# Varying a nanobody against chorismate mutase

The surface this nanobody covered on chorismate mutase from Mycobacteriales was built mostly from helices, with a few loop residues alongside. It mixed hydrophobic side chains with polar and charged ones. The structures and binding effects described here were all computed, and it would take experiments to confirm them.

Target sequence: MAANKWNTKAPIEDPARVEQVLVTVATDASAQGVDPDRVRRMFRDQISATESIQYTRFAQWKLDPAVAPATAPDLASSRGVIDGLNRTMVDQMVAQWPLLQSPDCGQRVREATDAVAASRGLDELYRHALSFATRSYCG

Starting nanobody: QLQLVESGGGLVQAGGSLRLSCTASGSSDAMGWFRQGPGKEREFVAVINIRSGETYYVDSVKGRFTISRDNAKNTLYLQMNSLKSEDTAVYYCAAIVMILLLLEYYWGKGTRVTVSS

Folding the sequences together gives this model.
């Protein structure tokens, strides 16, 4: 995604696509009996965190273009694939909904994000982005 | 870190069949096949969502190629039927991990498929 936007000079932010995603995930959440407004806020935070990482990568590539990746195949043009991954994320939120309502939510979310960051070798930029992306998970 | 090992490429006559395999060392959100023909850029062929099992194909292979996965072996397959000379390419297995809403791609080294007329 970021490499394709960099090589085509496309904008990082796409408000029309963001709104389409938010409507879709809120509708899916409502159909499964969870609060669609909360799921919408959770996804909005995810999108903002994602954009922050893309802006940081663009800044780095501006200073060192030789490390910017060449144009690569991009599944983003396959909207069905992306919509399927988003549905999977909503399904996981629904499956974990009782945990998200519990008083242990904050600790459990911190433990989960720390585990993901460790297992994937994520740097401080990604760790900060994960913290921001999950800030509304507990209400 | 995530490692992918492809196999199954080779020389096959037009109209023939071939099955590609890819074993992954870890988990991902989706897995797929991409290909790069002579003088062309790497292009999408097929992808499977690991949790949902949903599959997606580029139009030129629909009805001829089938992507599938053996969850127990963490192995991805591409069954290629009714092969055409235009299917000649290096085929790359990909594992796709979604962190936040970003897709991170992990690539195999590729396996060559040559379709002779």
């Amino acid at each position: 995604m970021a490499a394709n936007k960099w090589n085509t000079k496309a904008p990082i932010e796409d408000p029309a696509r963001v709104e389409q995603v938010l409507v879709t995930v809120a509708t899916d959440a409502s159909a499964q009996g969870v609060d669609p407004d909360r799921v919408r806020r959770m996804f909005r935070d995810q999108i903002s965190a994602t954009e922050s990482i893309q802006y940081t990568r663009f800044a780095q590539w501006k200073l060192d273009p030789a490390v910017a990746p060449a144009t690569a195949p991009d599944l983003a043009s396959s909207r069905g694939v992306i919509d399927g991954l988003n549905r999977t994320m909503v399904d996981q939120m629904v499956a974990q909904w009782p945990l998200l309502q519990s008083p242990d939510c904050g600790q459990r979310v911190r433990e989960a994000t720390d585990a993901v960051a460790a297992s994937r070798g994520l740097d401080e930029l990604y760790r900060h982005a994960l913290s921001f992306a999950t800030r509304s998970y507990c209400g | 870190q995530l490692q992918l090992v492809e196999s199954g490429g080779g020389l096959v006559q037009a109209g023939g069949s071939l099955r590609l395999s890819c074993t992954a060392s870890g988990s991902s959100d989706a897995m797929g096949w991409f290909r790069q023909g002579p003088g062309k850029e790497r292009e999408f062929v097929a992808v499977i969502n690991i949790r949902s099992g949903e599959t997606y194909y580029v139009d030129s292979v629909k009805g001829r190629f089938t992507i599938s996965r053996d969850n127990a072996k963490n192995t991805l397959y591409l069954q290629m039927n009714s092969l055409k000379s235009e299917d000649t390419a290096v085929y790359y297995c990909a594992a796709i991990v979604m962190i936040l809403l970003l897709l991170e791609y992990y690539w195999g080294k590729g396996t060559r498929v040559t379709v002779s007329s």

Residues are numbered sequentially along each chain, without an antibody numbering scheme.

At the start, the nanobody's third binding loop, CDR3, laid a hydrophobic stretch from Ile96 to Leu103 against the enzyme. Its second loop, CDR2, met target Gly84, Arg87 and Thr88, while framework residues touched target Pro73 and Leu75. Each candidate was made from, and compared with, the best design so far, called the reference.

## Serine 27 to histidine, tyrosine 56 to lysine, leucine 103 to isoleucine

This triple mutant was a far poorer predicted binder than the starting design, which remained the reference. Binder Tyr56 had rested against target Gly80 and Val81 and hydrogen-bonded to the Gly80 backbone. Binder Leu103 had touched target Ile82, while Ser27, in CDR1, only grazed target Arg120. The candidate could not be placed reliably on the enzyme, so no single mutation could be blamed.

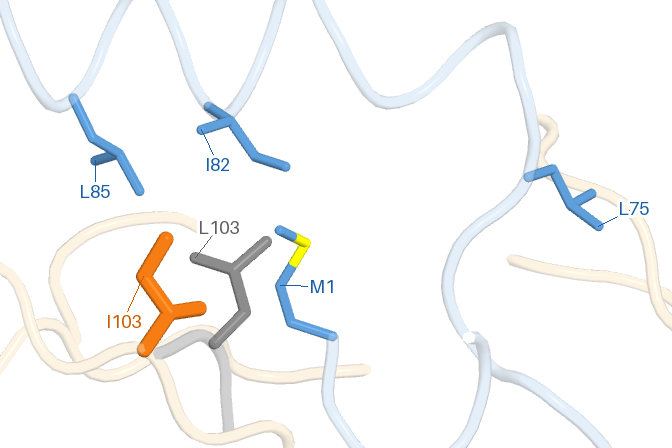
Leucine 103 to isoleucine, with the old side chain in gray, the new in orange, and target Met1, Leu75, Ile82 and Leu85 in blue. Dashes in these pictures mark polar contacts in a single prediction; a bond that most other predictions lack is treated as absent in the text.

## Asparagine 49 to leucine, isoleucine 50 to threonine, leucine 102 to glutamate

Together, these mutations were predicted to improve binding, and all three entered the reference. In CDR2, Asn49 had hydrogen-bonded to target Thr88 and the Gly84 backbone, whereas Leu49 packed against target Gly84 and Leu85. Binder position 50 made no lasting contact in either form.

In CDR3, Leu102 had lain against target Thr50, Ile53, Gln54 and Tyr126. Glutamate kept the Thr50 contact and formed hydrogen bonds with target Gln54 and the Met1 backbone. Leucine plausibly suited its nonpolar patch and glutamate its polar neighbors, though their contributions could not be separated.

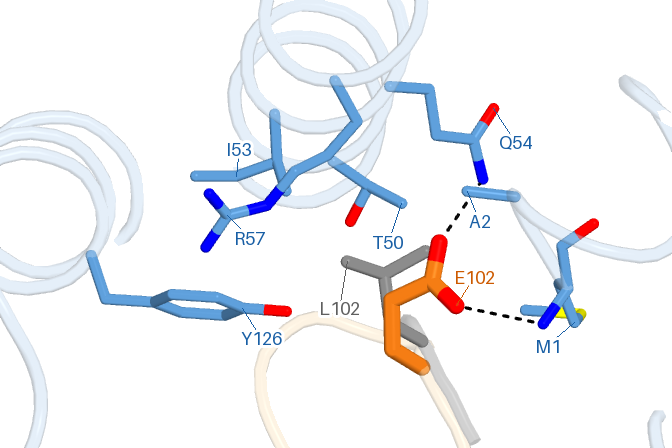
Leucine 102 to glutamate, among target residues including Met1, Thr50, Gln54 and Arg57.

## Valine 97 to isoleucine

Isoleucine here left predicted binding about the same, and the reference kept valine. This CDR3 residue went from brushing target Arg120 to packing against it, but the reach of one extra carbon brought no evident benefit.

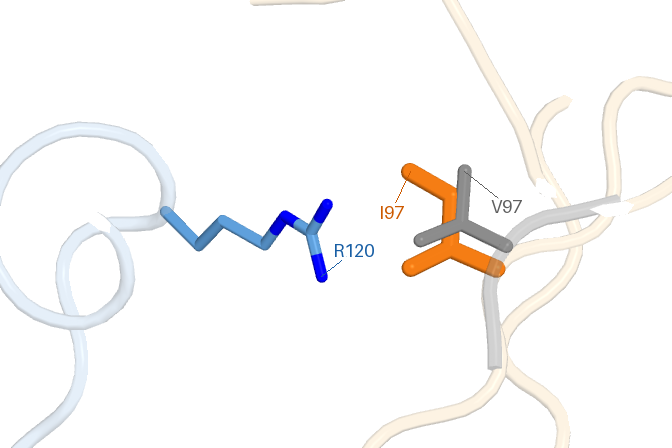
Valine 97 to isoleucine, beside target Arg120.

## Valine 47 to alanine

The alanine candidate was level with the reference by the score and was not kept. Shortening this framework side chain removed most of its contact with target Val81. Meanwhile, a backbone hydrogen bond to target Thr50 passed from binder Leu100 to Leu101. The valine's packing seemed dispensable in this setting.

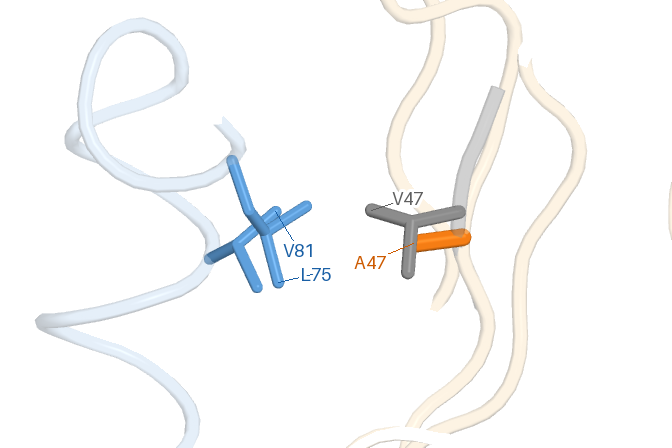
Valine 47 to alanine, near target Leu75 and Val81.

## Leucine 49 to tyrosine, arginine 51 to asparagine

This CDR2 pair underperformed in silico and was dropped. Binder Tyr49 still touched target Gly84 and Leu85, and added hydrogen bonds to the backbones of target Gly80 and Val81. Binder Asn51, however, hardly reached target Thr88 and lost the arginine's hydrogen bond to target Gln92. Framework contacts with target Pro73 and Leu75 also disappeared, so the new bonds may have come at the expense of the wider fit.

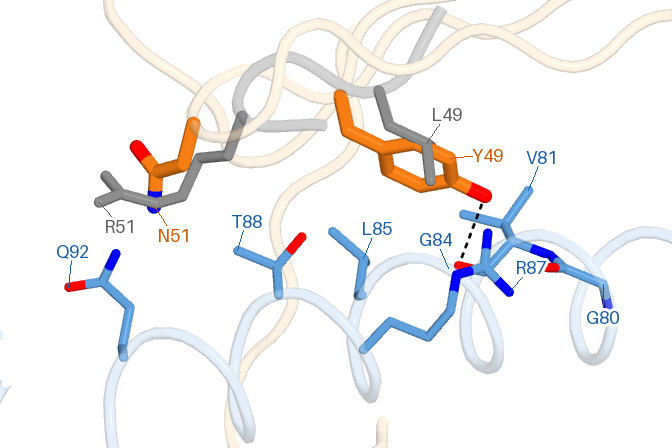
Leucine 49 to tyrosine and arginine 51 to asparagine, along the target helix bearing Gly80, Val81, Gly84, Thr88 and Gln92.

## Leucine 100 to phenylalanine, glutamate 102 to tryptophan, tyrosine 106 to aspartate

By the score, this CDR3 candidate was far inferior, and the reference stood. The nanobody shifted on the enzyme. Its Phe100 lost the leucine's contacts with target Tyr126, Ala129 and Leu130, and its Trp102 exchanged the glutamate's hydrogen bonds for packing against target Leu130 and Ala133. Binder Asp106 did gain a salt bridge to target Arg120, but two bulky rings may have been more than the original arrangement could accommodate.

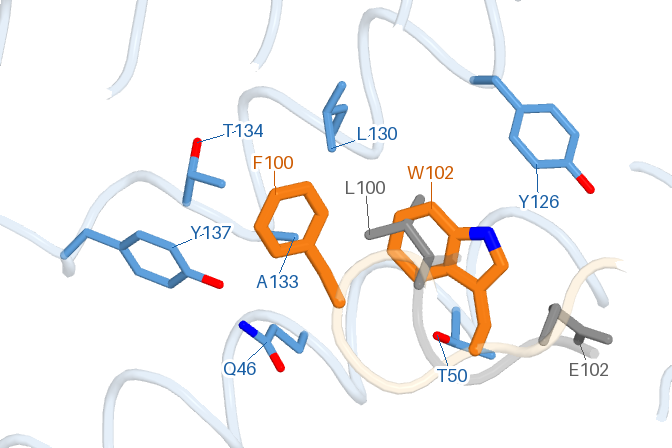
Leucine 100 to phenylalanine and glutamate 102 to tryptophan, with target residues including Thr50, Tyr126, Leu130 and Tyr137.

## Isoleucine 99 to leucine, leucine 101 to glutamine

With both CDR3 mutations, the candidate outperformed the reference in silico and replaced it. Binder Gln101 preserved the leucine's packing against target Gln46, Ile47 and Thr50. It added hydrogen bonds to target Gln46 and Asn86, plus a backbone bond to Thr50. A glutamine amide can both donate and accept hydrogen bonds, which probably suited a site lined with other amides. At binder position 99, the contact moved from target Arg120 to Leu122 and Tyr126, and that may also have contributed.

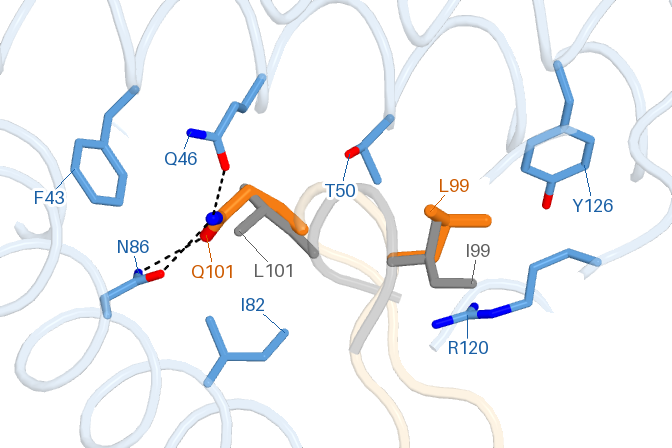
Leucine 101 to glutamine and isoleucine 99 to leucine, with target residues including Gln46, Asn86, Arg120 and Tyr126.

## Serine 52 to glycine, leucine 99 to isoleucine, glutamine 101 to leucine

This combination was predicted to impair binding and was set aside. Binder Ile99 kept the contacts with target Leu122 and Tyr126, and Gly52, in CDR2, gave up only a faint touch on target Thr88. The clearest loss was at binder position 101, where leucine packed as glutamine had but made none of its hydrogen bonds.

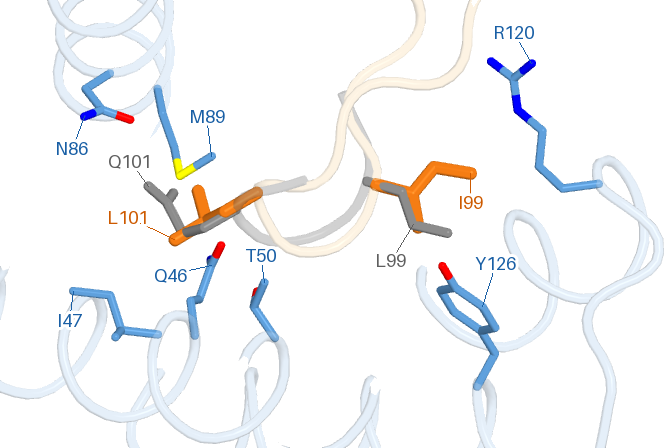
Glutamine 101 to leucine and leucine 99 to isoleucine, with target residues including Gln46, Thr50, Asn86 and Tyr126.

## Alanine 30 to tryptophan

Tryptophan alone made a far poorer predicted binder, so alanine stayed. This CDR1 residue had only just reached target Val81, and after the mutation no dependable binding arrangement emerged. There may have been no room for so large a side chain, either against the enzyme or within the nanobody.

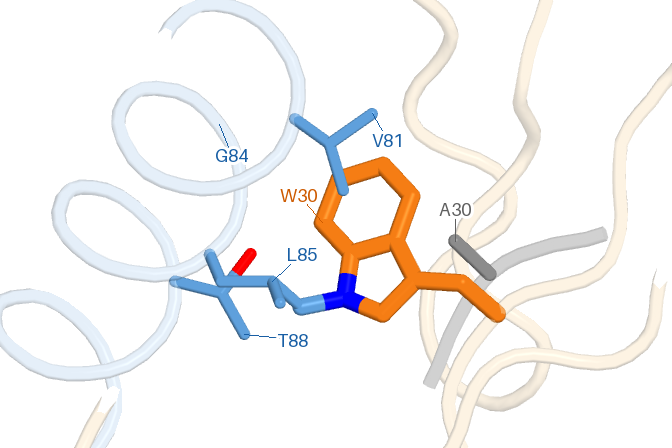
Alanine 30 to tryptophan, near target Val81, Gly84, Leu85 and Thr88.

## Isoleucine 96 to methionine, glutamine 101 to leucine

The double mutant was inferior by the score and was not carried forward. Near the base of CDR3, Ile96 had leaned on target Val81, while methionine found no stable partner. Binder Leu101 again lacked the hydrogen bonds to target Gln46 and Asn86, and it also lost contact with target Thr50. Either mutation could have been costly.

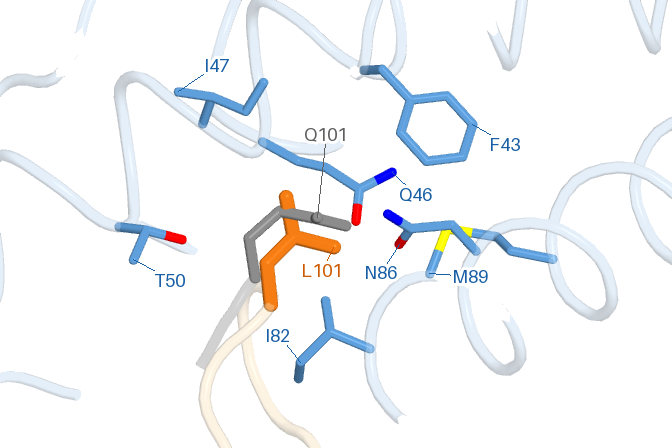
Glutamine 101 to leucine, with target residues including Gln46, Ile47, Thr50 and Asn86.

## Valine 47 to leucine, leucine 100 to tryptophan

These mutations were predicted to impair binding severely, leaving the reference unchanged. Binder Leu47 touched target Val81 just as valine had. Binder Trp100 kept the leucine's contacts with target Ala49, Thr50 and Leu130 and spread onto Gln46, Ile53, Tyr126, Ala129 and Ala133. That broader footprint did not explain the result. Crowding was one possibility, since neighboring binder Leu99 came away from target Leu122.

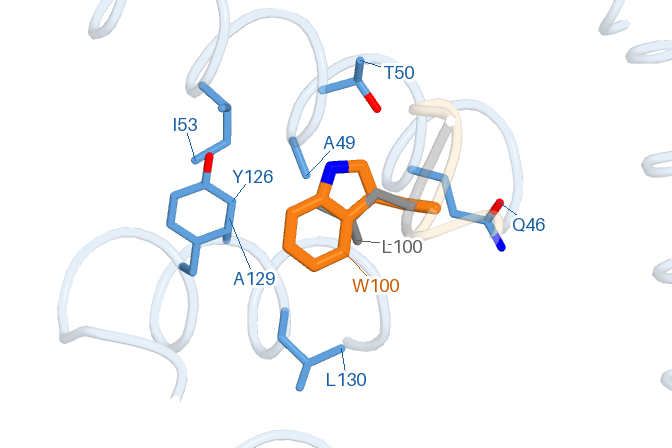
Leucine 100 to tryptophan, among target residues including Ala49, Ile53, Tyr126 and Leu130.

## Isoleucine 96 to leucine, glutamine 101 to leucine

The candidate with two new leucines underperformed in silico and was discarded. Like methionine before it, binder Leu96 lost touch with target Val81. Binder Leu101 reached target Met89 but offered no hydrogen bonds to Gln46 or Asn86. Every return to leucine at 101 had fared worse, which pointed to a preference for glutamine, although that mutation was never made alone.

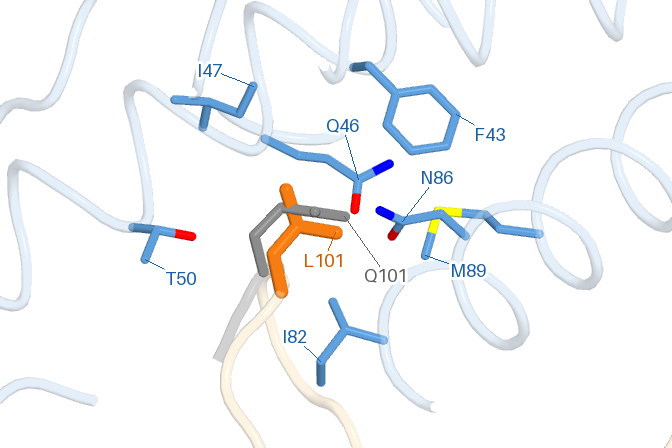
Glutamine 101 to leucine, with target residues including Gln46, Ile47, Asn86 and Met89.

## Methionine 98 to arginine

Arginine at this CDR3 position gave a better predicted binder, which became the reference. Methionine had simply rested on target Leu85. Arginine kept that contact, extended to target Met89, and hydrogen-bonded to target Asn86 and the Leu85 backbone, while its own backbone bonded to target Arg120. Elsewhere, binder Glu104 gained a salt bridge to target Arg57.

Here the gain belonged to one mutation. Arginine's long hydrocarbon stem probably stood in for methionine, while its charged tip engaged polar groups that methionine had left unused.

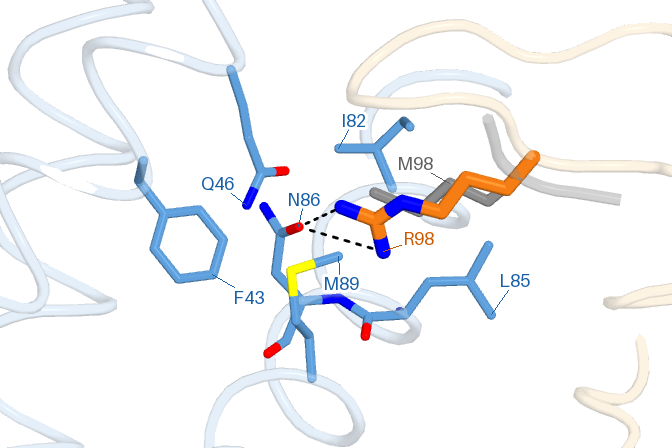
Methionine 98 to arginine, with target residues including Leu85, Asn86 and Met89.

## Arginine 51 to asparagine, tyrosine 56 to isoleucine

In silico, this pair roughly matched the reference, which was retained. Binder Asn51 only skimmed target Thr88 and Gln92. Just past CDR2, Ile56 traded the tyrosine's hydrogen bond to target Arg87 for contact with Gly80. Both positions seemed fairly tolerant, hinting that Tyr49 had been the greater burden in the earlier candidate carrying Asn51.

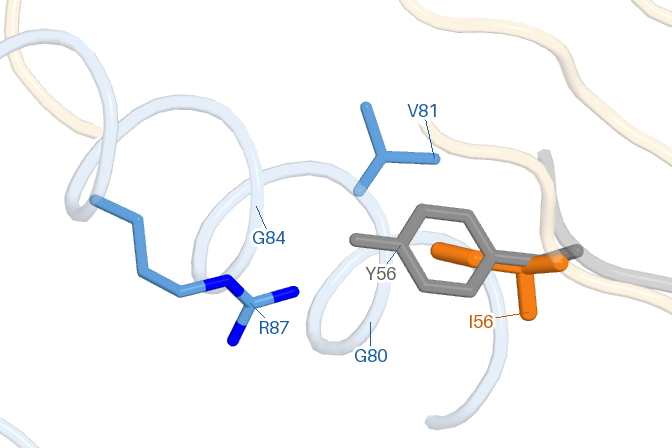
Tyrosine 56 to isoleucine, beside target Gly80, Val81, Gly84 and Arg87.

## Glutamate 54 to isoleucine, leucine 100 to asparagine, glutamate 104 to glutamine

This candidate underperformed by a wide margin in silico and was not adopted. Two salt bridges vanished, from binder Glu54 to target Arg87 and from binder Glu104 to target Arg57. The binder's polar Asn100 also lost the leucine's packing against target Ala49, Ala129 and Ala133. The nanobody settled in a different pose, with its Ile54 on target Pro36, perhaps because several anchors had gone at once.

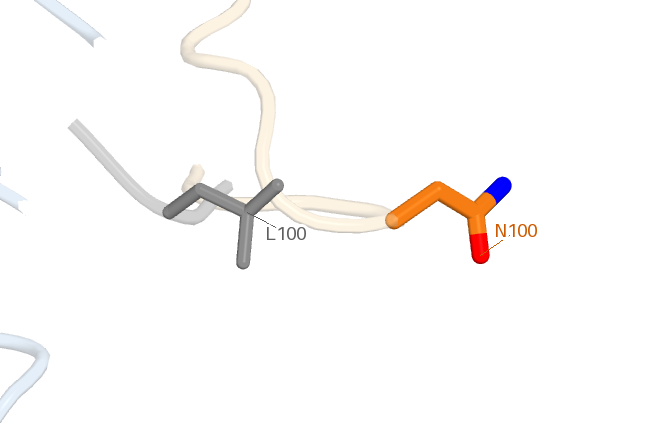
Leucine 100 to asparagine, with the old binder overlaid on the candidate's pose and no target residue within drawing range.

## Leucine 49 to histidine, glutamate 102 to phenylalanine

A far poorer predicted binder resulted from this pair, and the reference held. Binder His49 maintained the packing against target Gly84 and Leu85 and added a hydrogen bond to the Val81 backbone. Binder Glu102 had by then been bonding to target Gln54 and the backbones of Met1 and Ala2, with a salt bridge to Arg57. Phenylalanine replaced that network with packing against target Thr50, Ile53 and Tyr126, and binder Glu104 lost its salt bridge too. These polar losses seemed the likelier cause.

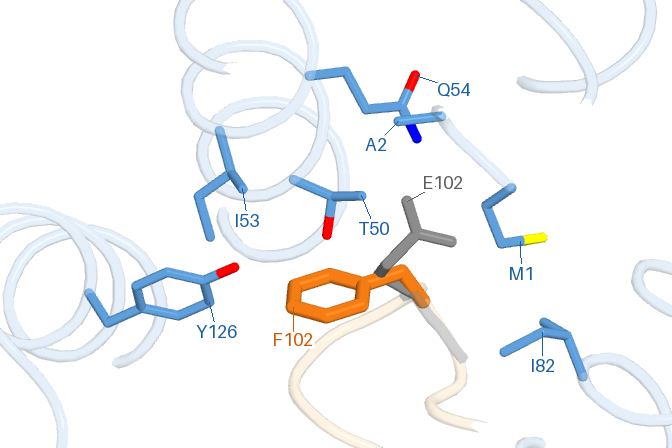
Glutamate 102 to phenylalanine, with target residues including Met1, Ala2, Ile53, Gln54 and Tyr126.

## Aspartate 29 to isoleucine

This single CDR1 mutation was far inferior by the score and was not kept. Aspartate had touched target Leu85, which might have seemed a natural partner for isoleucine, yet the candidate could not be positioned with confidence. That lone contact did not explain so large an effect. Aspartate may have helped the loop hold its shape.

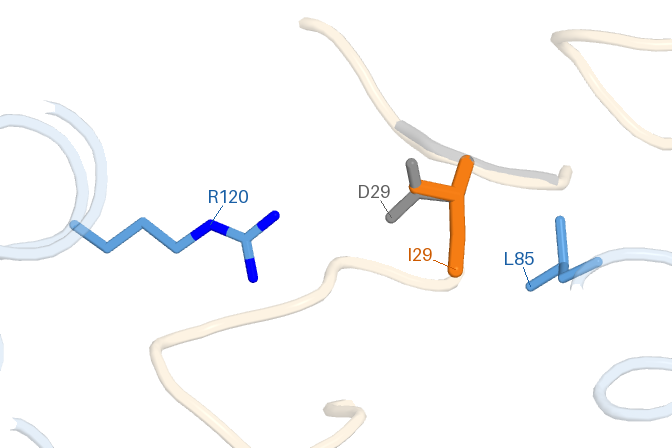
Aspartate 29 to isoleucine, overlaid on the reference pose beside target Leu85 and Arg120.

## The resulting design

The best design overall was the candidate that introduced Arg98, which also carried Leu49, Thr50, Leu99, Gln101 and Glu102. It was a far better predicted binder than the starting nanobody, and its interface was modelled with confidence.

Final nanobody: QLQLVESGGGLVQAGGSLRLSCTASGSSDAMGWFRQGPGKEREFVAVILTRSGETYYVDSVKGRFTISRDNAKNTLYLQMNSLKSEDTAVYYCAAIVRLLQELEYYWGKGTRVTVSS

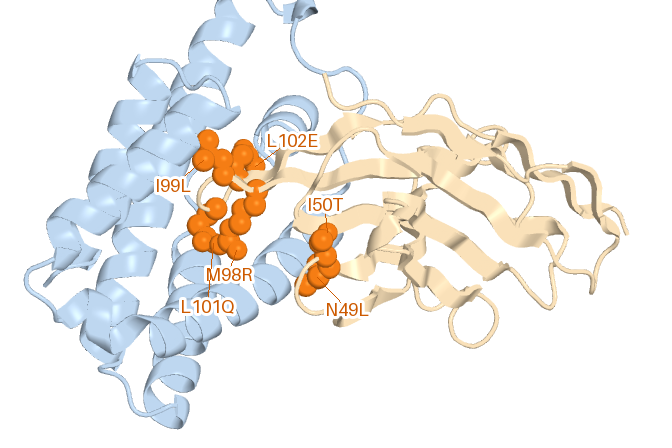
The whole final complex, with the target in pale blue, the binder in pale orange and the side chains that differ from the start as orange spheres.

## What this target wants from a binder

The predictions favored a CDR3 that combined packing with well-placed polar groups. The firmest case was binder Arg98, against target Leu85, Asn86 and Met89. Grouped mutations also supported binder Gln101, facing target Gln46 and Asn86, and binder Glu102, facing the target's N-terminus, Gln54 and Arg57. Candidates with hydrophobic residues at these three positions fared worse.

Around those polar contacts, the favored design used medium-sized aliphatic side chains: Leu49 on target Gly84 and Leu85, Ile96 on target Val81, Leu99 on target Leu122 and Tyr126, and Leu100 among target Ala49, Ala129 and Ala133. It also kept its acidic Glu54 and Glu104 paired with target arginines. Binder positions 47, 51, 56 and 97 tolerated some change.

The predictions argued against tryptophan at binder position 30, isoleucine at 29 and, with less certainty because other mutations came along, aromatic rings at 49, 100 or 102 and asparagine at 100. Extra contacts alone did not reliably raise predicted affinity, which tended to improve when a side chain matched both the space and the polarity of its site.